# Editing a helical minibinder against a YgiT-type zinc finger domain

The surface covered by the binder ran from the target's cysteine-bearing loops, across strands with exposed aromatic and basic side chains, to a neighbouring helix. The target was a YgiT-type zinc finger domain-containing protein from Alphaproteobacteria, and the binder had 93 residues.

Target: MAAEDEPIVCEICKKGHVTRRTKELAFRQWSDKGYVHCRVRVFMGTCSNCGAKSFGPGSEKILDEAFQREYDKLL

Starting binder: SLRKLRNRLIYILKAMKEEGSDRDILYQAIFAIQEIEEEVAGDPKLSRELADLFMQFNRRTAMMFMKGQDEKTVKAIIEILEKIIKILSDHLN

A model of the two together, with the target as the first chain:
């Protein structure tokens, strides 16, 4: 279970630290149908220095599936 | 803050150039641009200055999500991000 994680060094800025946990993320993704609005629960954290997001294993698939699901609902 | 967001873009761009543009890095850029769009919405002049670049970024990232990763598109995204960073930097100085 990856319910709790040790702080890790931010992969983006290499200076801050990230503690990941399951959080709700809202985002929008542009497409040929316009913006697709997505909301997911995903294992992630935010860097203490630069604010970049850090995602746990499997998060990319969760984001991609949410995008596809919402995209398919648009005309 | 806008300065922190601009700094985040600089870090993301460096990562894209040095480590490549996997899906995770691309999401980082998308989230950062989304936050910047929201941050500048209260400044009509800056928002108008960036509008075309935001549209270009959105179209290029949509291509990668819909059609798969393409080296030409990654290079275009990098150039777009460089222009956004330049405008933000000039505004912040």
């Amino acid at each position: 279970m990856a319910a709790e994680d040790e702080p890790i060094v931010c992969e983006i800025c290499k200076k801050g630290h990230v503690t990941r946990r399951t959080k709700e993320l809202a985002f929008r993704q542009w497409s040929d149908k316009g913006y697709v609005h997505c909301r997911v629960r995903v294992f992630m954290g935010t860097c203490s220095n630069c604010g970049a997001k850090s995602f746990g294993p499997g998060s990319e698939k969760i984001l991609d599936e949410a995008f596809q699901r919402e995209y398919d609902k648009l005309l | 803050s806008l300065r922190k967001l601009r700094n985040r873009l600089i870090y993301i761009l460096k990562a894209m150039k040095e480590e490549g543009s996997d899906r995770d890095i691309l999401y980082q850029a998308i989230f950062a641009i989304q936050e910047i769009e929201e941050e500048v919405a209260g400044d009509p002049k800056l928002s108008r200055e960036l509008a075309d670049l935001f549209m270009q970024f959105n179209r290029r990232t949509a291509m990668m999500f819909m059609k798969g990763q393409d080296e030409k598109t990654v290079k275009a995204i990098i150039e777009i991000l460089e222009k956004i960073i330049k405008i933000l930097s000039d505004h912040l100085n």

All structures and binding effects here were computed, not measured. Each design was compared with the parent, the best binder up to that point, and its edits were kept only where stated.

## 1. p.Phe31Val

The predicted consequence of p.Phe31Val was weakened binding. From the binder's second helix, phenylalanine had reached target Leu25, Phe27, Lys53 and Phe55, whereas valine reached only Lys53. Despite new contacts elsewhere, this greasy patch probably needed the larger side chain.

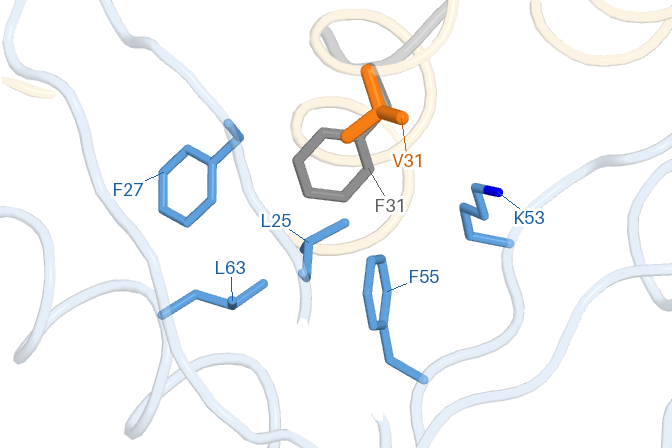
p.Phe31Val beside target Leu25, Phe27, Lys53 and Phe55, with the old side chain gray, the new one orange and target residues blue. Only one of the repeated predictions is pictured each time, with dashes for its possible hydrogen bonds; the discussion ignores those that don't recur across predictions.

## 2. p.Tyr27Asn/p.Asn58Val

With p.Tyr27Asn/p.Asn58Val, predicted affinity stayed about where it was. Binder Tyr27 had rested against target Leu63 and hydrogen-bonded to Asp64; asparagine made no lasting contact. In the third helix, Val58 still met target Trp30 but lost the hydrogen bond to Tyr35. The contacts did not explain why these losses were tolerated.

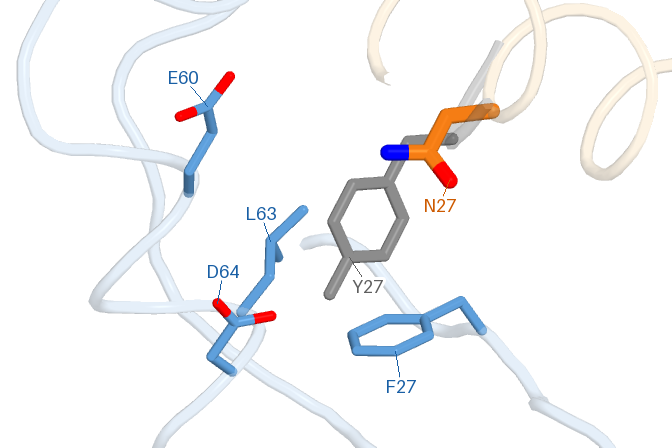
p.Tyr27Asn near target Leu63 and Asp64.

## 3. p.Tyr11Ser

Consider p.Tyr11Ser, which tended to leave modelled binding alone. In the first helix, tyrosine had covered target Ile12, Cys13 and Cys50, while serine retained only Ile12. Binder Ile12 also gained contact with target Ile12, perhaps compensating.

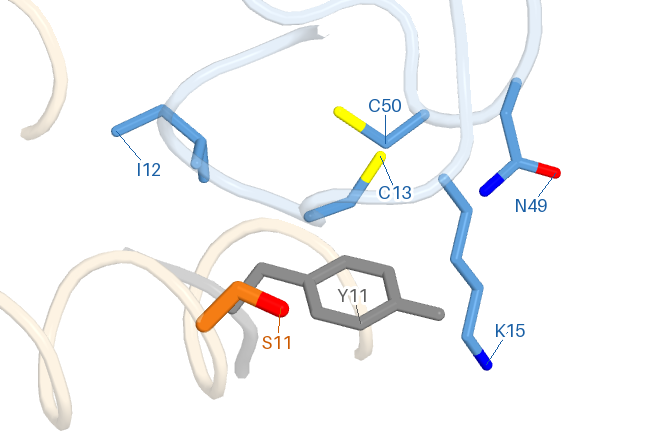
p.Tyr11Ser near target Ile12, Cys13 and Cys50.

## 4. p.Ile25Met

With p.Ile25Met, the modelled complex seemed more tightly bound. Isoleucine in the second helix had only grazed target Ile12, but methionine settled against it, probably helped by its longer, flexible chain. This design became the parent.

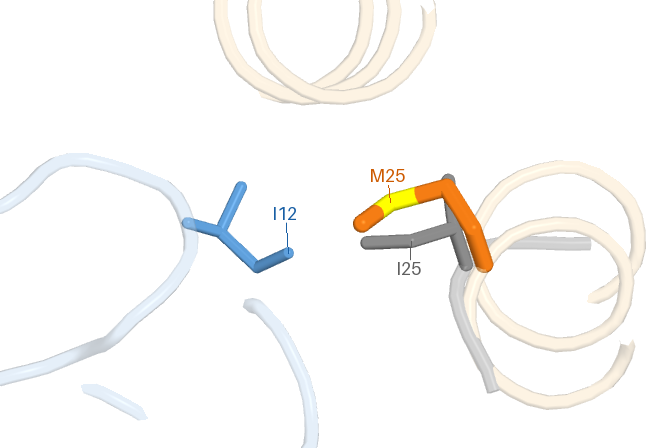
p.Ile25Met beside target Ile12.

## 5. p.Met55Glu

For p.Met55Glu, the computed consequence was weaker binding. Methionine in the third helix had brushed target Trp30, and glutamate held no stable contact. A charged group may have been a poor neighbour for the indole ring.

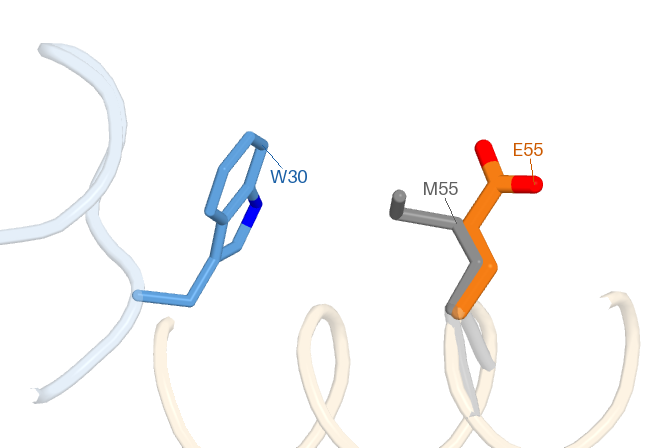
p.Met55Glu near target Trp30.

## 6. p.Tyr27Met/p.Gln34Trp

With p.Tyr27Met/p.Gln34Trp, predicted affinity fell. Binder Met27 gave up target Leu63 and Asp64, merely skimming Gln29. Binder Trp34 added target Ala26 to glutamine's contacts with Phe27 and Arg28, but lost the hydrogen bond to the Arg28 backbone. Either edit could have been responsible.

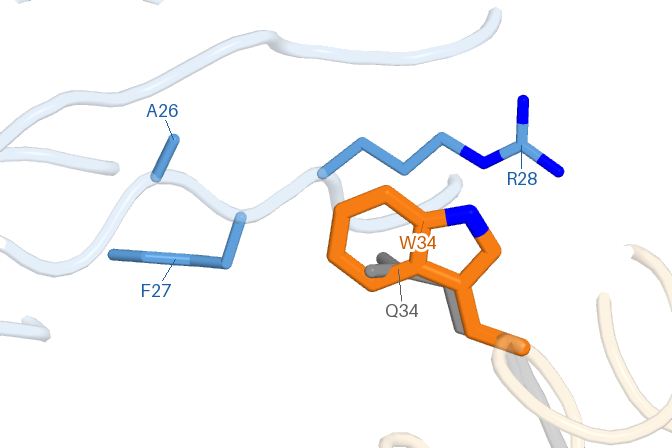
p.Gln34Trp beside target Ala26, Phe27 and Arg28.

## 7. p.Phe65Leu

Consider p.Phe65Leu, which tended to worsen predicted binding. Both side chains lay against target Gln29 from the third helix, so the contacts gave no clear explanation. A flat ring may simply have covered that spot better.

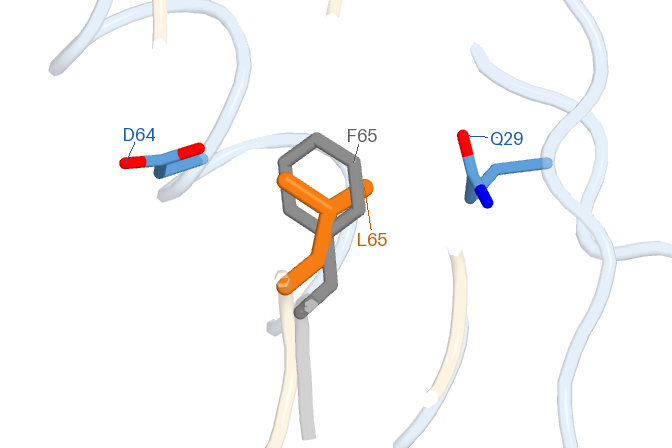
p.Phe65Leu near target Gln29 and Asp64.

## 8. p.Glu38Asp

With p.Glu38Asp, the complex seemed more tightly bound in the model. The second helix kept its salt bridge to target Arg28, and binder Gln34 gained a backbone hydrogen bond to that residue. The shorter acid may have seated the helix better against the strand. The edit joined p.Ile25Met in the parent.

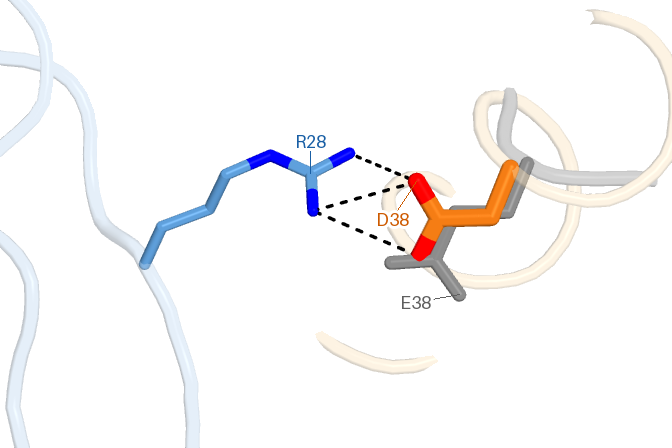
p.Glu38Asp beside target Arg28.

## 9. p.Ala62Gly

The expected consequence of p.Ala62Gly was weakened binding. Alanine's methyl group had sat against target Trp30, whereas glycine only grazed Gln29 and Trp30. Binder Arg59 gained contact with Trp30, but Met55 lost it. Glycine probably left a gap and may have loosened the third helix.

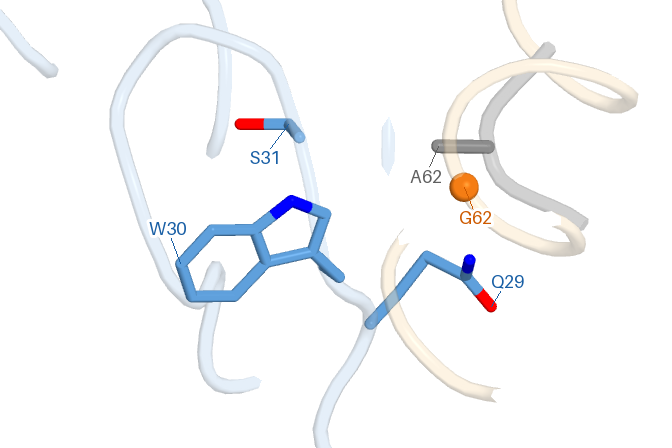
p.Ala62Gly near target Gln29 and Trp30.

## 10. p.Glu35Phe

With p.Glu35Phe, computed affinity dropped. Glutamate in the second helix had formed a salt bridge with target Lys53, which phenylalanine hardly reached. Binder Arg8 also lost its hydrogen bond to the target Gly51 backbone. Both the missing charge and the added bulk could have contributed.

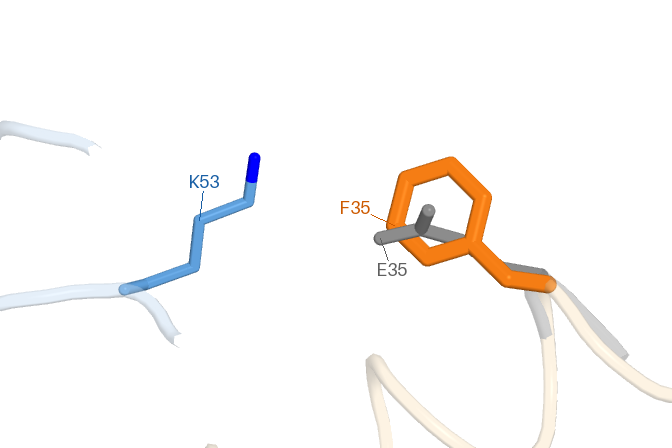
p.Glu35Phe near target Lys53.

## 11. p.Met55Trp

Consider p.Met55Trp, which tended to worsen modelled binding. In this parent, methionine lay against target Trp30, but tryptophan found no lasting partner. Taken with the glutamate result, this suggested that the site suited a side chain both nonpolar and flexible.

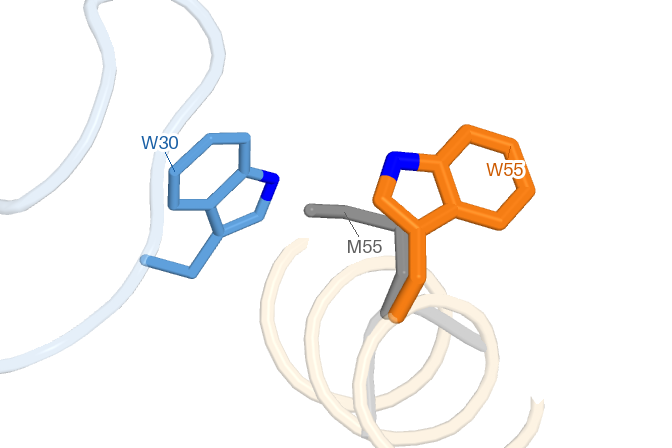
p.Met55Trp near target Trp30.

## 12. p.Ile12Met/p.Ala62Val

With p.Ile12Met/p.Ala62Val, the modelled complex seemed far more loosely bound. Binder residue 12 only skimmed target Ile12, before and after. Binder Val62 met target Ser31 as well as Trp30, while binder Gln34 lost target Phe27 and the salt bridge to Lys53 disappeared. Branched valine may have crowded a close fit, though neither edit was tested alone.

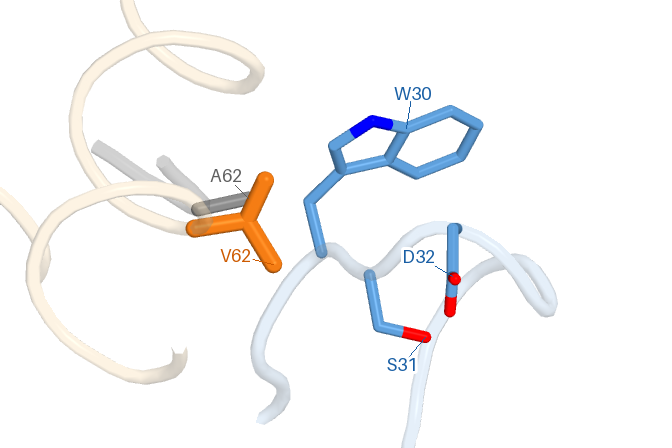
p.Ala62Val near target Trp30, Ser31 and Asp32.

## 13. p.Tyr27Val

The predicted consequence of p.Tyr27Val was weaker binding. Valine lost tyrosine's contact with target Leu63 and its hydrogen bond to Asp64, only brushing Phe55. Reach alone was an incomplete explanation, since asparagine had lost these contacts without evident cost in design 2, albeit alongside another edit.

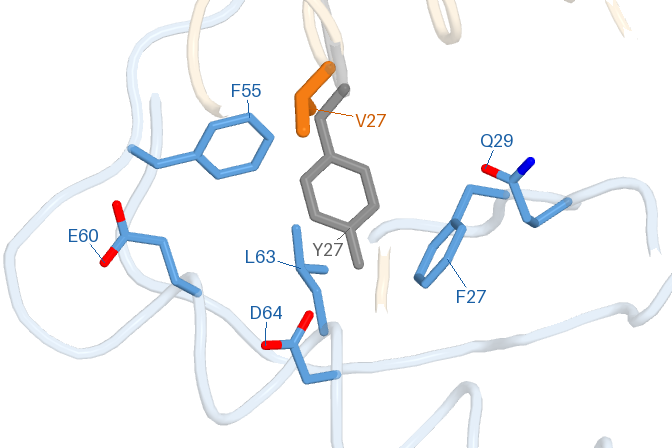
p.Tyr27Val near target Phe55, Leu63 and Asp64.

## 14. p.Tyr11Glu

With p.Tyr11Glu, predicted affinity declined. Tyrosine had covered target Ile12, Cys13 and Cys50 and, in this parent, hydrogen-bonded to Lys15. Glutamate kept only Cys13. Since serine had been tolerated earlier, a charge against this largely nonpolar patch was a likelier problem than the missing ring.

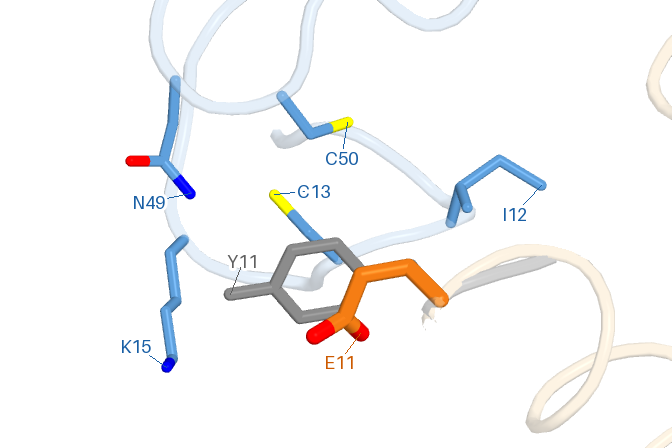
p.Tyr11Glu near target Ile12, Cys13, Lys15 and Cys50.

## 15. p.Ile12Val

Consider p.Ile12Val, which left computed binding about the same. Both side chains made only glancing contact with target Ile12 from the first helix, so trimming a methyl group probably removed little from the interface.

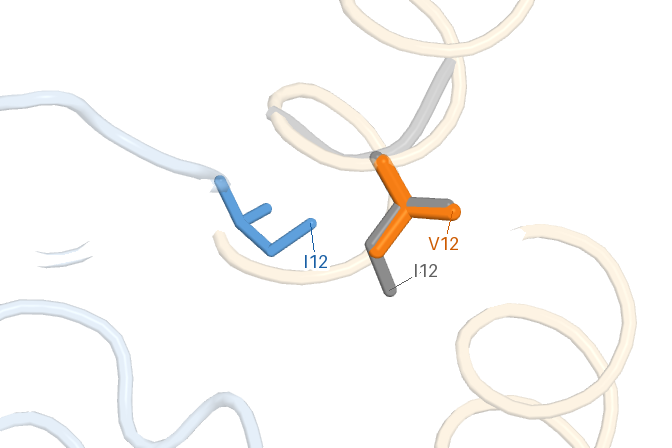
p.Ile12Val near target Ile12.

## 16. p.Arg23Lys/p.Asp24Leu

With p.Arg23Lys/p.Asp24Leu, the modelled complex seemed more tightly bound. In the second helix, Lys23 kept arginine's salt bridge to target Asp64 but not the one to Glu60. Binder Asp24 had placed a like charge near Glu60, whereas leucine nestled against Glu60 and Phe55. Binder Tyr27 also gained contact with target Phe27. Trading repulsion for nonpolar contact was a plausible cause, but the edits were not separated. Both entered the parent.

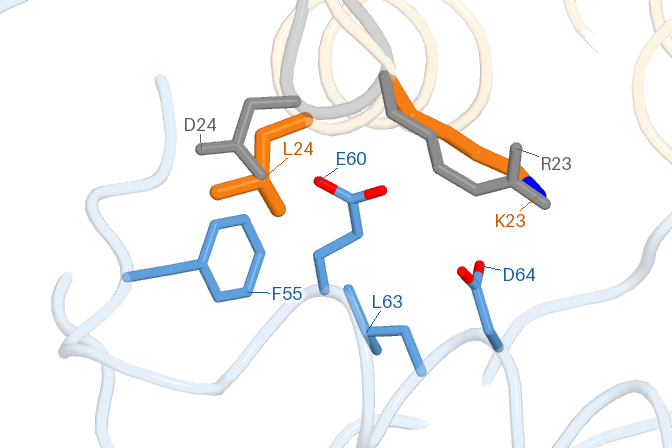
p.Arg23Lys/p.Asp24Leu near target Phe55, Glu60 and Asp64.

## 17. p.Ala15Phe/p.Ile30His

The computed consequence of p.Ala15Phe/p.Ile30His was weakened binding. Binder Phe15 reached target Glu11 and Ile12, where alanine had held no contact. Binder His30 hydrogen-bonded to the target Arg28 backbone, where isoleucine had only grazed Arg28 and Gln29. However, binder Tyr11 lost target Ile12 and Lys15, and binder Tyr27 lost target Phe27. The new contacts may have come at the expense of established ones.

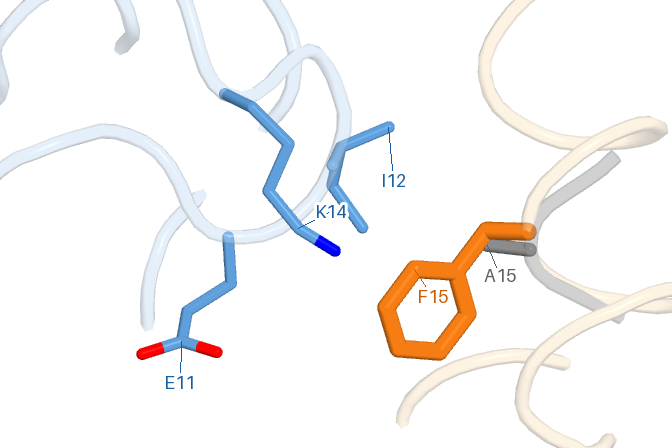
p.Ala15Phe near target Glu11, Ile12 and Lys14.

## What the predictions favored

Design 16 was the best overall, carrying p.Arg23Lys/p.Asp24Leu/p.Ile25Met/p.Glu38Asp. Its interface was confidently modelled, and its predicted binding was far better than that of the starting binder.

Final binder: SLRKLRNRLIYILKAMKEEGSDKLMLYQAIFAIQEIEDEVAGDPKLSRELADLFMQFNRRTAMMFMKGQDEKTVKAIIEILEKIIKILSDHLN

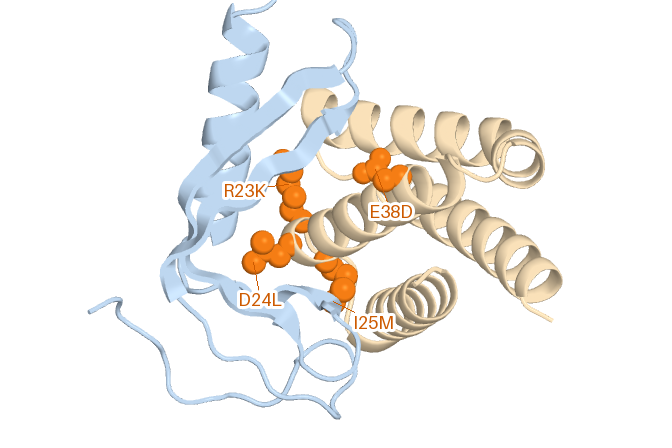
The final complex, with the target pale blue, the binder pale orange and side chains that differ from the start as orange spheres.

The predictions favored nonpolar cover from the binder's second helix: a large ring at 31 over target Leu25, Phe27 and Phe55, methionine at 25 against target Ile12, and leucine at 24, paired with lysine at 23, by the acidic target helix. Binder Tyr27 was preferred to valine, though not clearly essential. Target Arg28 suited a short acid at binder 38, and glutamate outperformed phenylalanine at binder 35, although its salt bridge to target Lys53 did not persist in the final model.

On the third helix, the models favored Ala62 against target Trp30, flexible Met55 nearby, and Phe65 against target Gln29. Binder Arg8, Glu19 and Glu37 supplied polar contacts but were never varied.

The predictions argued against acids at binder 11 and 55, and probably 24, against shrinking 31, 62 or 65, and against bulky rings at 35 or 55. Extra contacts offered no assurance of better predicted binding when existing ones were lost.